User: The target is a bacterial response regulatory domain-containing protein: METSPKSILIIDDEEAIVLLLTTIFGLYGYTSHSCTQPLHAFRMAEELKPDLIILDIAMPEKDGYEICVELKASPSTRNIPIIMLTALALNQDRRKGLEAGADGFVFKPFDPQVVMAEIGRLLS

The starting binder is a nanobody: QVQLQESGGGLVQAGGSLRLSCAASGHTYGIEVIGWFRQAPGKEREFVGAILWSNGRTSYADSVKDRFTISRDNAKNTVYLEMNNLKPEDTAVYYCAAVQLTSTPSGRYKLYLYWGQGTQVTVSS

Here is the predicted structure of the unmutated complex.
């Protein structure tokens, strides 16, 4: 008997990334939800209570660092692991993400195996 | 520049079957994923299923798992959606979408998303 699949919320305004990640996660037995509107991200995370969040950094109107801080400040969402997606390999991006409370990092474009390994690490 | 053309939609009675096609043409090098989405009247577009181009493995939404099958014909750059045991709630416009990864001269990568024009599927009770 199989338990309910773990759910992942993808917060990224790029539909191409969302489609690619949804496909990969489905192959590994996860359920995916997506949020392409950064201003709705916090509410959506509260309502869905996903097991893990994939969070893009560079988004219009509200960047991933701001969303990460908001999620980690709220009792309802602070325990949800957050992996940040970045197109930038600068040390300052990693430092800012860690200061915002991020639990992991993956660069775009990404190797599916690297993404899944980081998810596995954070979900134990 | 990828062009996607869906075909095979139509009217079918509940319990019936349809096969949709998505033909990809134009500059198709670098396609990573082709997926199917659907949009019923008054509802948001929802994921149906997708096929990973490199190895042909497929993923499906829970609502269509066991009833729908995605396959491809490598020689024709065409992806199929076989829909069996159709229900009235499957009524929607069905779209295919493609994600293409391209490299730039600087060695950077860019992802592009292309949509087809859609094909109507209507399932009568």
């Amino acid at each position: 008997m199989e338990t309910s699949p773990k759910s992942i919320l993808i917060i990224d305004d790029e539909e191409a990334i969302v489609l690619l990640l949804t496909t990969i996660f489905g192959l590994y037995g996860y359920t995916s939800h997506s949020c392409t509107q950064p201003l709705h991200a916090f509410r959506m995370a509260e309502e869905l209570k996903p097991d893990l969040i994939i969070l893009d950094i560079a988004m219009p109107e509200k960047d991933g660092y701001e969303i990460c801080v908001e999620l980690k400040a709220s009792p309802s969402t602070r325990n949800i692991p957050i992996i940040m997606l970045t197109a930038l390999a600068l040390n300052q991006d990693r430092r800012k993400g860690l200061e915002a409370g991020a639990d992991g990092f993956v660069f775009k474009p990404f190797d599916p195996q690297v993404v899944m390994a980081e998810i596995g690490r954070l979900l134990s | 520049q990828v062009q996607l053309q869906e075909s095979g939609g139509g009217l079918v009675q509940a319990g019936g079957s349809l096969r949709l096609s998505c033909a990809a043409s134009g500059h198709t090098y670098g396609i990573e994923v082709i997926g199917w989405f659907r949009q019923a009247p008054g509802k948001e577009r929802e994921f149906v299923g997708a096929i990973l181009w490199s190895n042909g493995r497929t993923s499906y939404a829970d609502s269509v798992k066991d009833r729908f099958t995605i396959s491809r014909d490598n020689a024709k750059n065409t992806v199929y959606l076989e829909m069996n045991n159709l229900k009235p709630e499957d009524t929607a416009v069905y779209y295919c979408a493609a994600v293409q990864l391209t490299s730039t001269p600087s060695g950077r990568y860019k992802l592009y998303l292309y949509w087809g024009q859609g094909t109507q599927v209507t399932v009568s009770s």

Where do they meet?

Advisor: Mainly on a helical, largely hydrophobic stretch of the target from E15 to L27, with loop residues E14, P109 and F110 alongside. The nanobody contributes all three CDR loops and framework residues F37 and F47, numbered sequentially along its chain. Every structure and outcome here comes from computation, not experiment. Each candidate is compared with the parent sequence, the best design so far.

User: Does T58A reduce the binder's hold on the target?

Advisor: No, the predicted hold becomes much firmer, and this candidate becomes the parent sequence. Threonine and alanine at this CDR2 position both only graze target L27. Binder S59 gains a hydrogen bond to the target's T23 backbone, while binder Y109 loses its packing on target P109. The benefit may be indirect, since these contacts hardly explain its size.

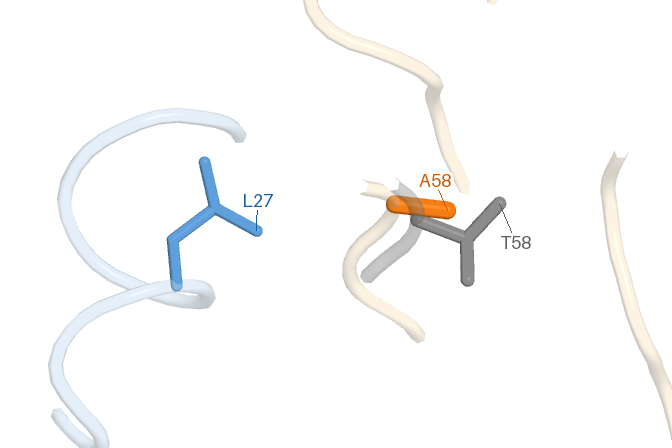
T58A near target L27, with the old side chain gray, the new one orange and target residues blue. In every panel, a dashed line is a polar contact in that particular model; the text goes by what most predictions agree on, which may be fewer bonds.

User: Could V33F+A50M weaken the interaction?

Advisor: Yes, it likely weakens it greatly. In the parent sequence, V33 in CDR1 rests against target L19, L20 and T23, and A50 in CDR2 also meets T23. The candidate has no reliable pose. Larger side chains may not fit against the helix, though neither edit can be blamed alone.

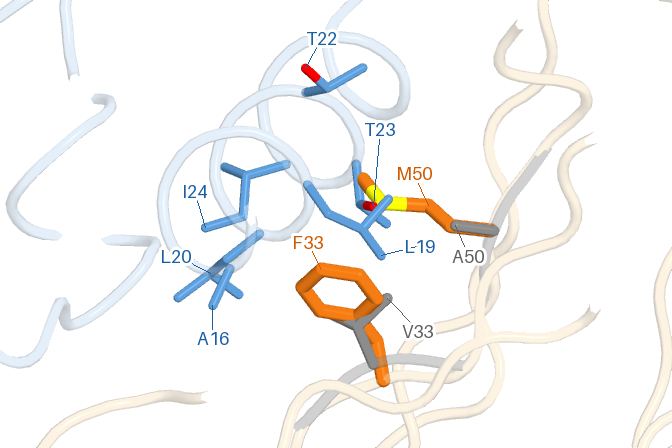
V33F+A50M laid onto the parent's pose, near target L19, L20 and T23.

User: Tell me whether V99H+L113I affects binding.

Advisor: It seems to: predicted binding weakens sharply. In CDR3, V99 lies against target A16 and L19, and L113 against target E15 and A16. After the edits, the binder cannot be placed with confidence. Histidine adds bulk and polarity, and isoleucine branches closer to the backbone; either could disturb the fit.

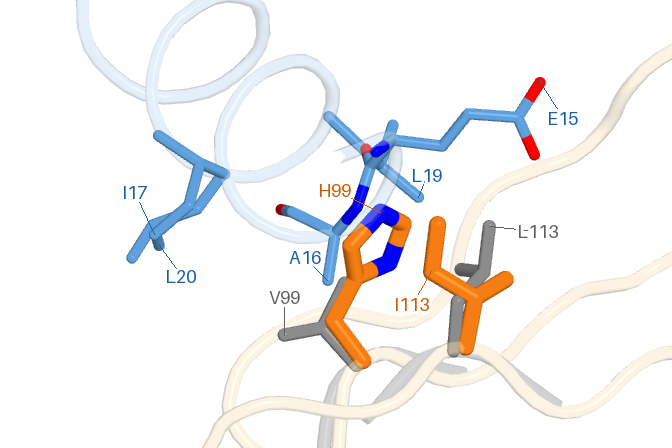
V99H+L113I laid onto the parent's pose, near target E15, A16 and L19.

User: Would the A50D+R57Y variant lose grip on the target?

Advisor: Yes, its predicted grip loosens a great deal. A50 sits against target T23, while R57 in CDR2 lies along target L27 and hydrogen-bonds to its backbone. Neither replacement keeps a stable contact. The pose shifts, and binder V33, F47 and L52 leave target T23, T22 and L27, respectively. Burying an aspartate's charge would be costly, which may contribute.

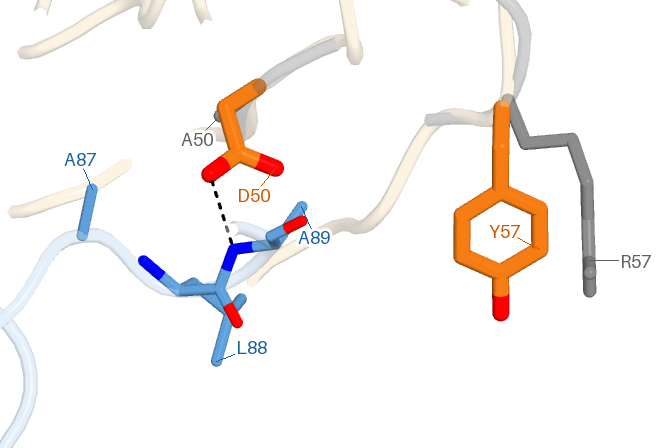
A50D+R57Y with the old binder laid onto the new pose, near target A87, L88 and A89.

User: I only have budget for variants that improve binding. Does L111S qualify?

Advisor: It doesn't; predicted binding is about flat, so the parent sequence stays. L111 in CDR3 packs against target I17, whereas the smaller, polar serine only brushes target A16 and I17. Binder E32 and L52 pick up target L20 and I24, respectively, perhaps offsetting the loss.

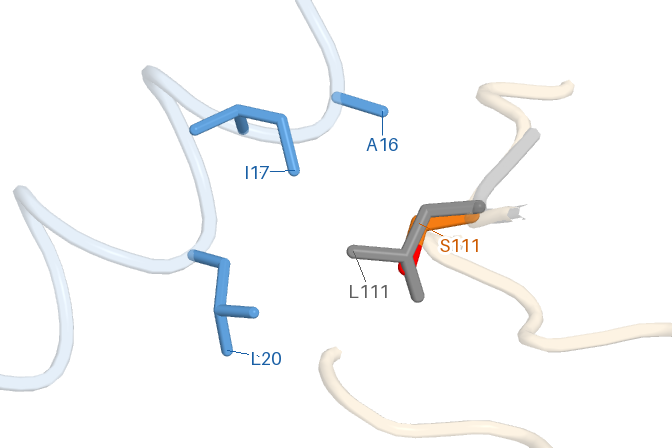
L111S near target A16, I17 and L20.

User: Describe the change in predicted affinity from R57I+S59T.

Advisor: Predicted affinity falls. Isoleucine at 57 still meets target L27, but its side chain cannot hydrogen-bond, and the bond to that backbone disappears. At 59, also in CDR2, serine touches target G26 and L27 and bonds to the T23 backbone; threonine touches T23 and G26 without that bond. Losing these polar links may explain the decline.

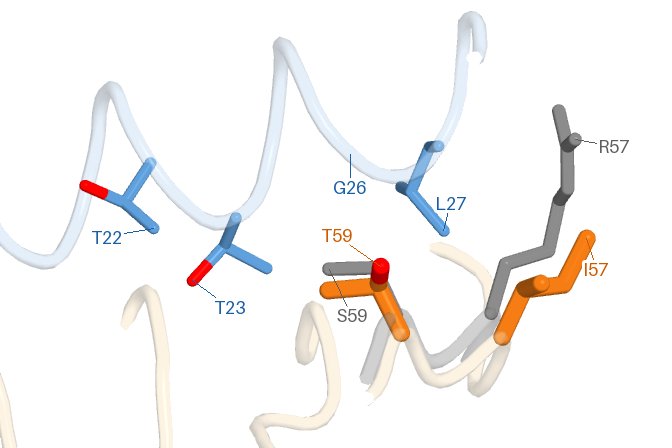
R57I+S59T near target T23, G26 and L27.

User: Does R57F+V99L reduce the hold?

Advisor: Yes, the predicted hold is greatly reduced, and no dependable pose emerges. Phenylalanine cannot reproduce R57's hydrogen bond to the target's L27 backbone. Leucine keeps position 99 hydrophobic but needs more room than valine against target A16 and L19. Either or both could be responsible.

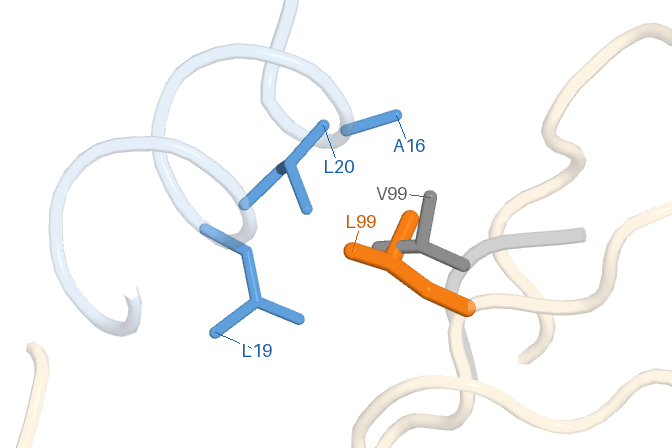
The V99L edit of this pair, near target A16, L19 and L20.

User: Could V33L weaken the interaction?

Advisor: Yes, it likely does. Leucine keeps valine's contacts with target L19 and T23 but misses L20. Binder L52 gains target T23 and I24, yet binder F47 loses target T22, and S59 loses its bond to the T23 backbone. Both side chains are hydrophobic, so valine's compact shape appears to matter.

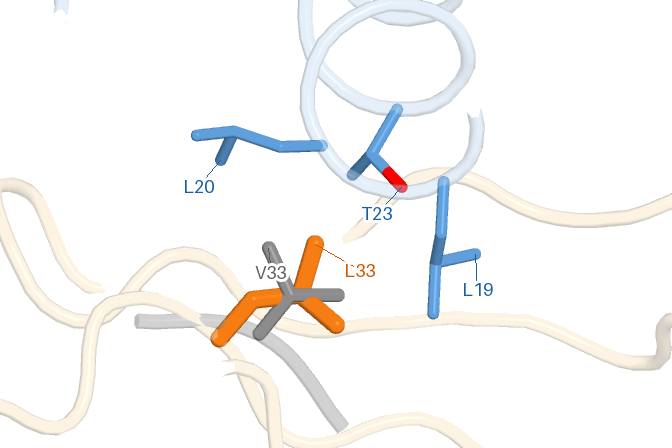
V33L near target L19, L20 and T23.

User: Tell me whether E32L+S59T affects binding.

Advisor: It seems to: predicted binding improves, making this the parent sequence. At 32 in CDR1, leucine only skims target L20, as glutamate does, but removes a charge beside a hydrophobic surface. T59 covers target T23, G26 and L27, and bonds to the backbone of G26 instead of T23. Binder L52 also gains target T23. S59T appears in an earlier, losing pair too, so it cannot simply take the credit.

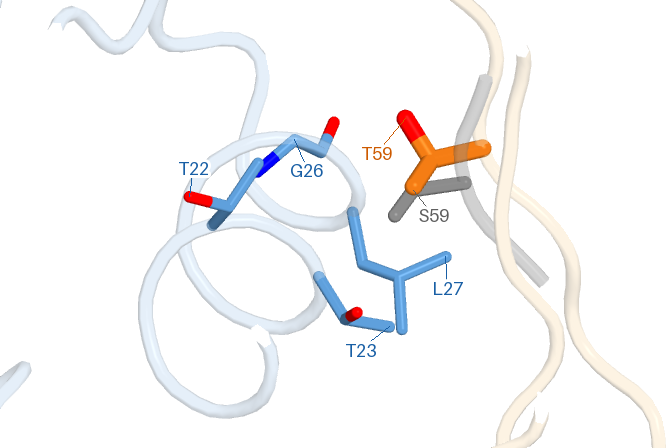
The S59T edit of this pair, near target T23, G26 and L27.

User: Would the L32R variant lose grip?

Advisor: Yes, its grip is expected to loosen. Arginine, like leucine, makes only glancing contact with target L20. Binder L52 loses target T23, while binder Y109 regains target P109. Together with the previous candidate, this suggests that a nonpolar side chain suits position 32 better than either charge.

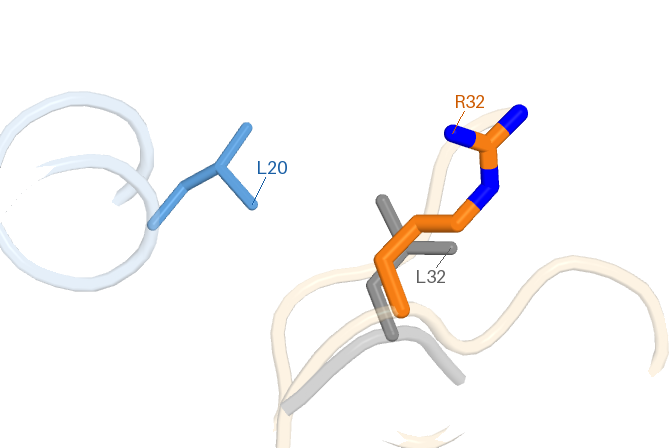
L32R near target L20.

User: With my budget limited to improvements, does G35I qualify?

Advisor: It doesn't; predicted binding goes far down. G35 in CDR1 scarcely reaches target L19, and isoleucine packs against it. Binder L113 also gains L19, and R57 bonds to the target's L27 backbone. However, binder V33 loses target L19 and L20, and binder F47 loses L19. The added side chain seems to crowd out established packing.

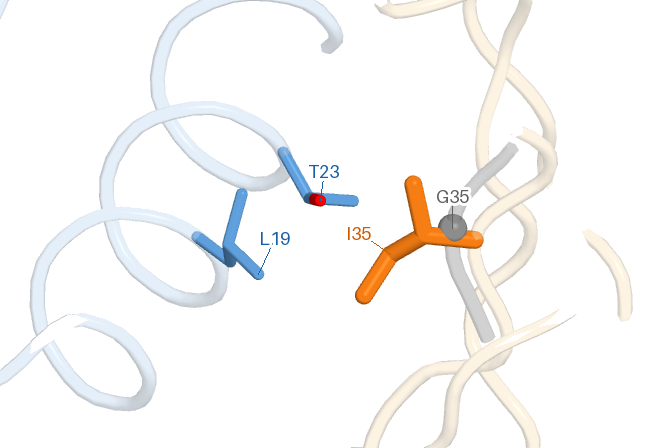
G35I near target L19 and T23.

User: How does predicted affinity change with V99Y?

Advisor: Predicted affinity falls steeply. Valine's fit against target A16 and L19 gives way to a complex with no trustworthy pose. This lone edit suggests the space is too tight for tyrosine, consistent with the losing pairs containing histidine or leucine here.

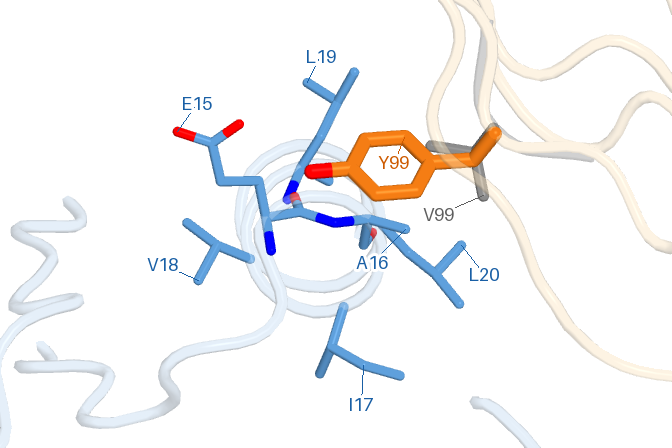
V99Y laid onto the parent's pose, near target A16, L19 and L20.

User: Does G35N+L113Y reduce the hold?

Advisor: Yes, the predicted hold is much reduced, and the binder's placement becomes uncertain. Asparagine adds a polar side chain where glycine sits just off target L19. Tyrosine puts a large ring where leucine meets target E15 and A16. Crowding is plausible at either position.

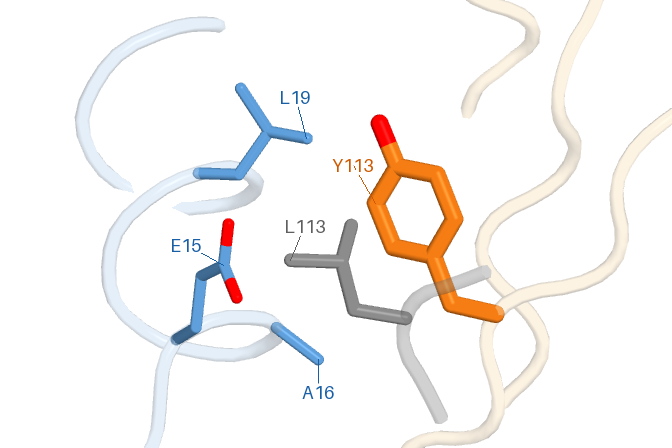
The L113Y edit of this pair, near target E15, A16 and L19.

User: Could V33I+A50I weaken the interaction?

Advisor: Yes, it likely weakens it severely, leaving no credible pose. V33 covers target L19, L20 and T23, and A50 shares T23. Both edits preserve hydrophobicity while adding volume, again suggesting little spare room over this part of the helix.

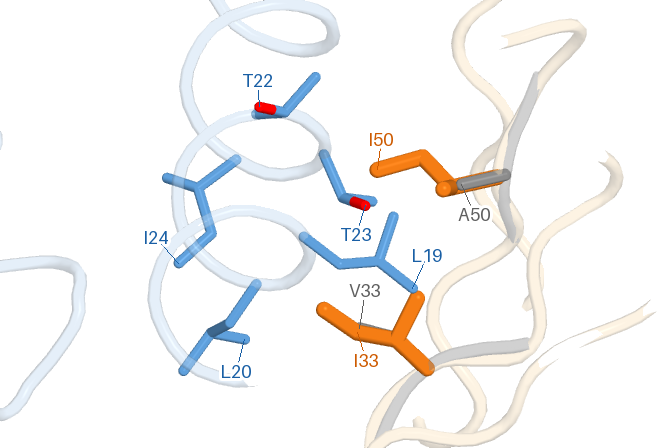
V33I+A50I laid onto the parent's pose, near target L19, L20 and T23.

User: Tell me whether K110H+Y112M affects binding.

Advisor: It doesn't appear to in the predictions, and the parent sequence is kept. In CDR3, histidine at 110 loses lysine's faint contact with target E14, while methionine at 112 grazes target A16 just as tyrosine does. Both positions seem peripheral.

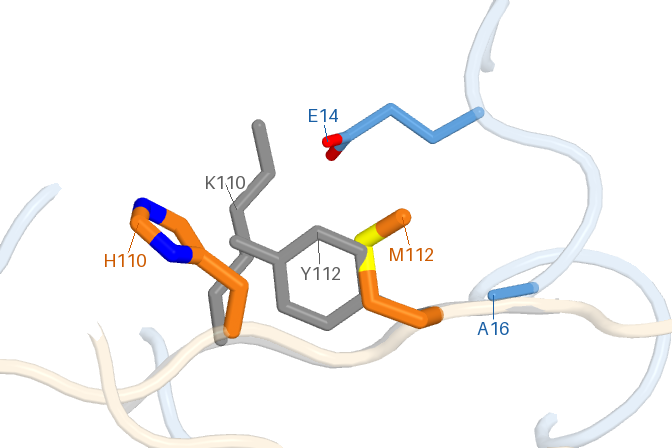
K110H+Y112M near target E14 and A16.

User: Would the N55V+L111Y variant lose grip?

Advisor: No, its predicted grip tightens, and it becomes the parent sequence. Position 55 in CDR2 has no lasting target contact either way. Y111 keeps leucine's contact with target I17, extends to L20 and P109, and hydrogen-bonds to the target's F110 backbone. Binder L32 and L101 gain packing on target L20 and P109, respectively, and binder L52 trades target T23 for I24. A ring with a hydroxyl plausibly suits this spot between helix and loop, though N55V may also contribute.

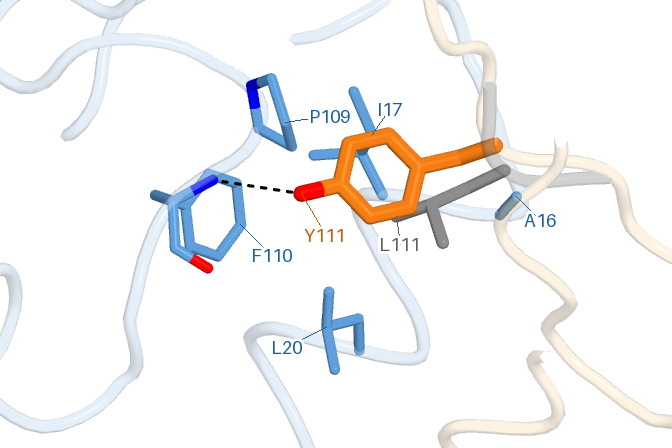
The L111Y edit of this pair, near target I17, L20, P109 and F110.

User: Does T59I+Y109F qualify for my improvements-only budget?

Advisor: It doesn't; computed binding is roughly flat, so the edits are not kept. I59 adds target T22 to threonine's contacts with T23, G26 and L27, but gives up the G26 backbone bond. In CDR3, F109 only brushes target P109, like tyrosine. Binder F47 loses target T22, and L52 loses target I24. The gains and losses may cancel.

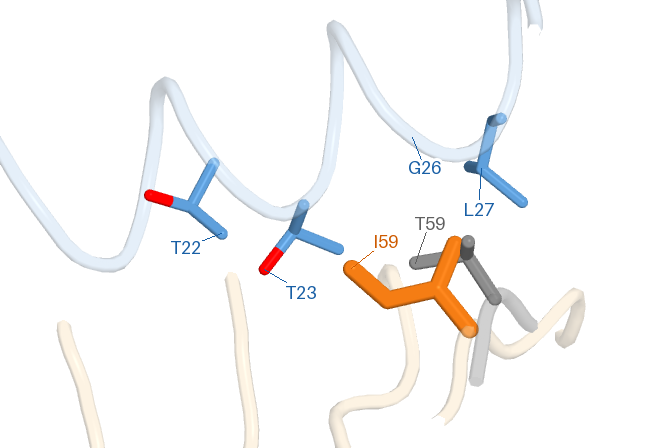
The T59I edit of this pair, near target T22, T23, G26 and L27.

User: Which design is best overall?

Advisor: The one carrying E32L+N55V+T58A+S59T+L111Y, which has a confidently modelled interface and is predicted to bind far better than the start: QVQLQESGGGLVQAGGSLRLSCAASGHTYGILVIGWFRQAPGKEREFVGAILWSVGRATYADSVKDRFTISRDNAKNTVYLEMNNLKPEDTAVYYCAAVQLTSTPSGRYKYYLYWGQGTQVTVSS

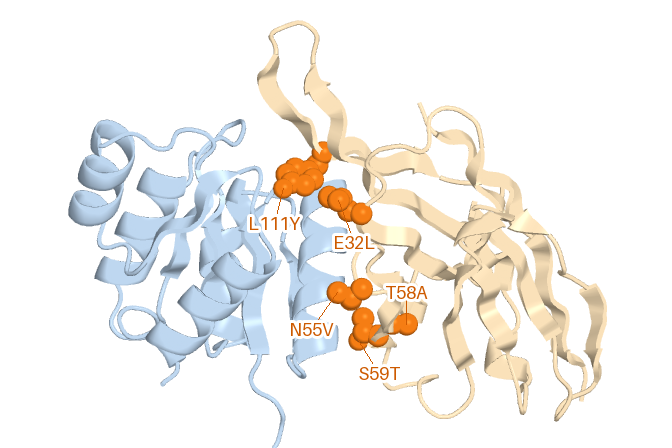
The final complex, with the target pale blue, the binder pale orange and side chains that differ from the start as orange spheres.

User: What does this target want from a binder?

Advisor: The predictions favor close hydrophobic packing along its helix. Target A16, L19, L20, T22 and T23 are covered by the binder's compact V33, A50 and V99, supported by F37, F47 and L113, with glycine leaving room at 35.

Toward target G26 and L27, they favor alanine at binder position 58, leucine at 52 and arginine at 57, although 57 is only ever changed in pairs. Position 59 accommodates threonine, with its backbone hydrogen bond, or apparently isoleucine. Near target L20, nonpolar leucine is preferred at binder position 32. Larger side chains find room at 111, where tyrosine bridges target I17, L20, P109 and F110, with binder L101 also meeting P109.

The predictions argue against enlarging binder positions 33, 35 and 99, probably 50 too, and against charge at 32. Even an added hydrophobic contact can be costly if it displaces the packing around target L19.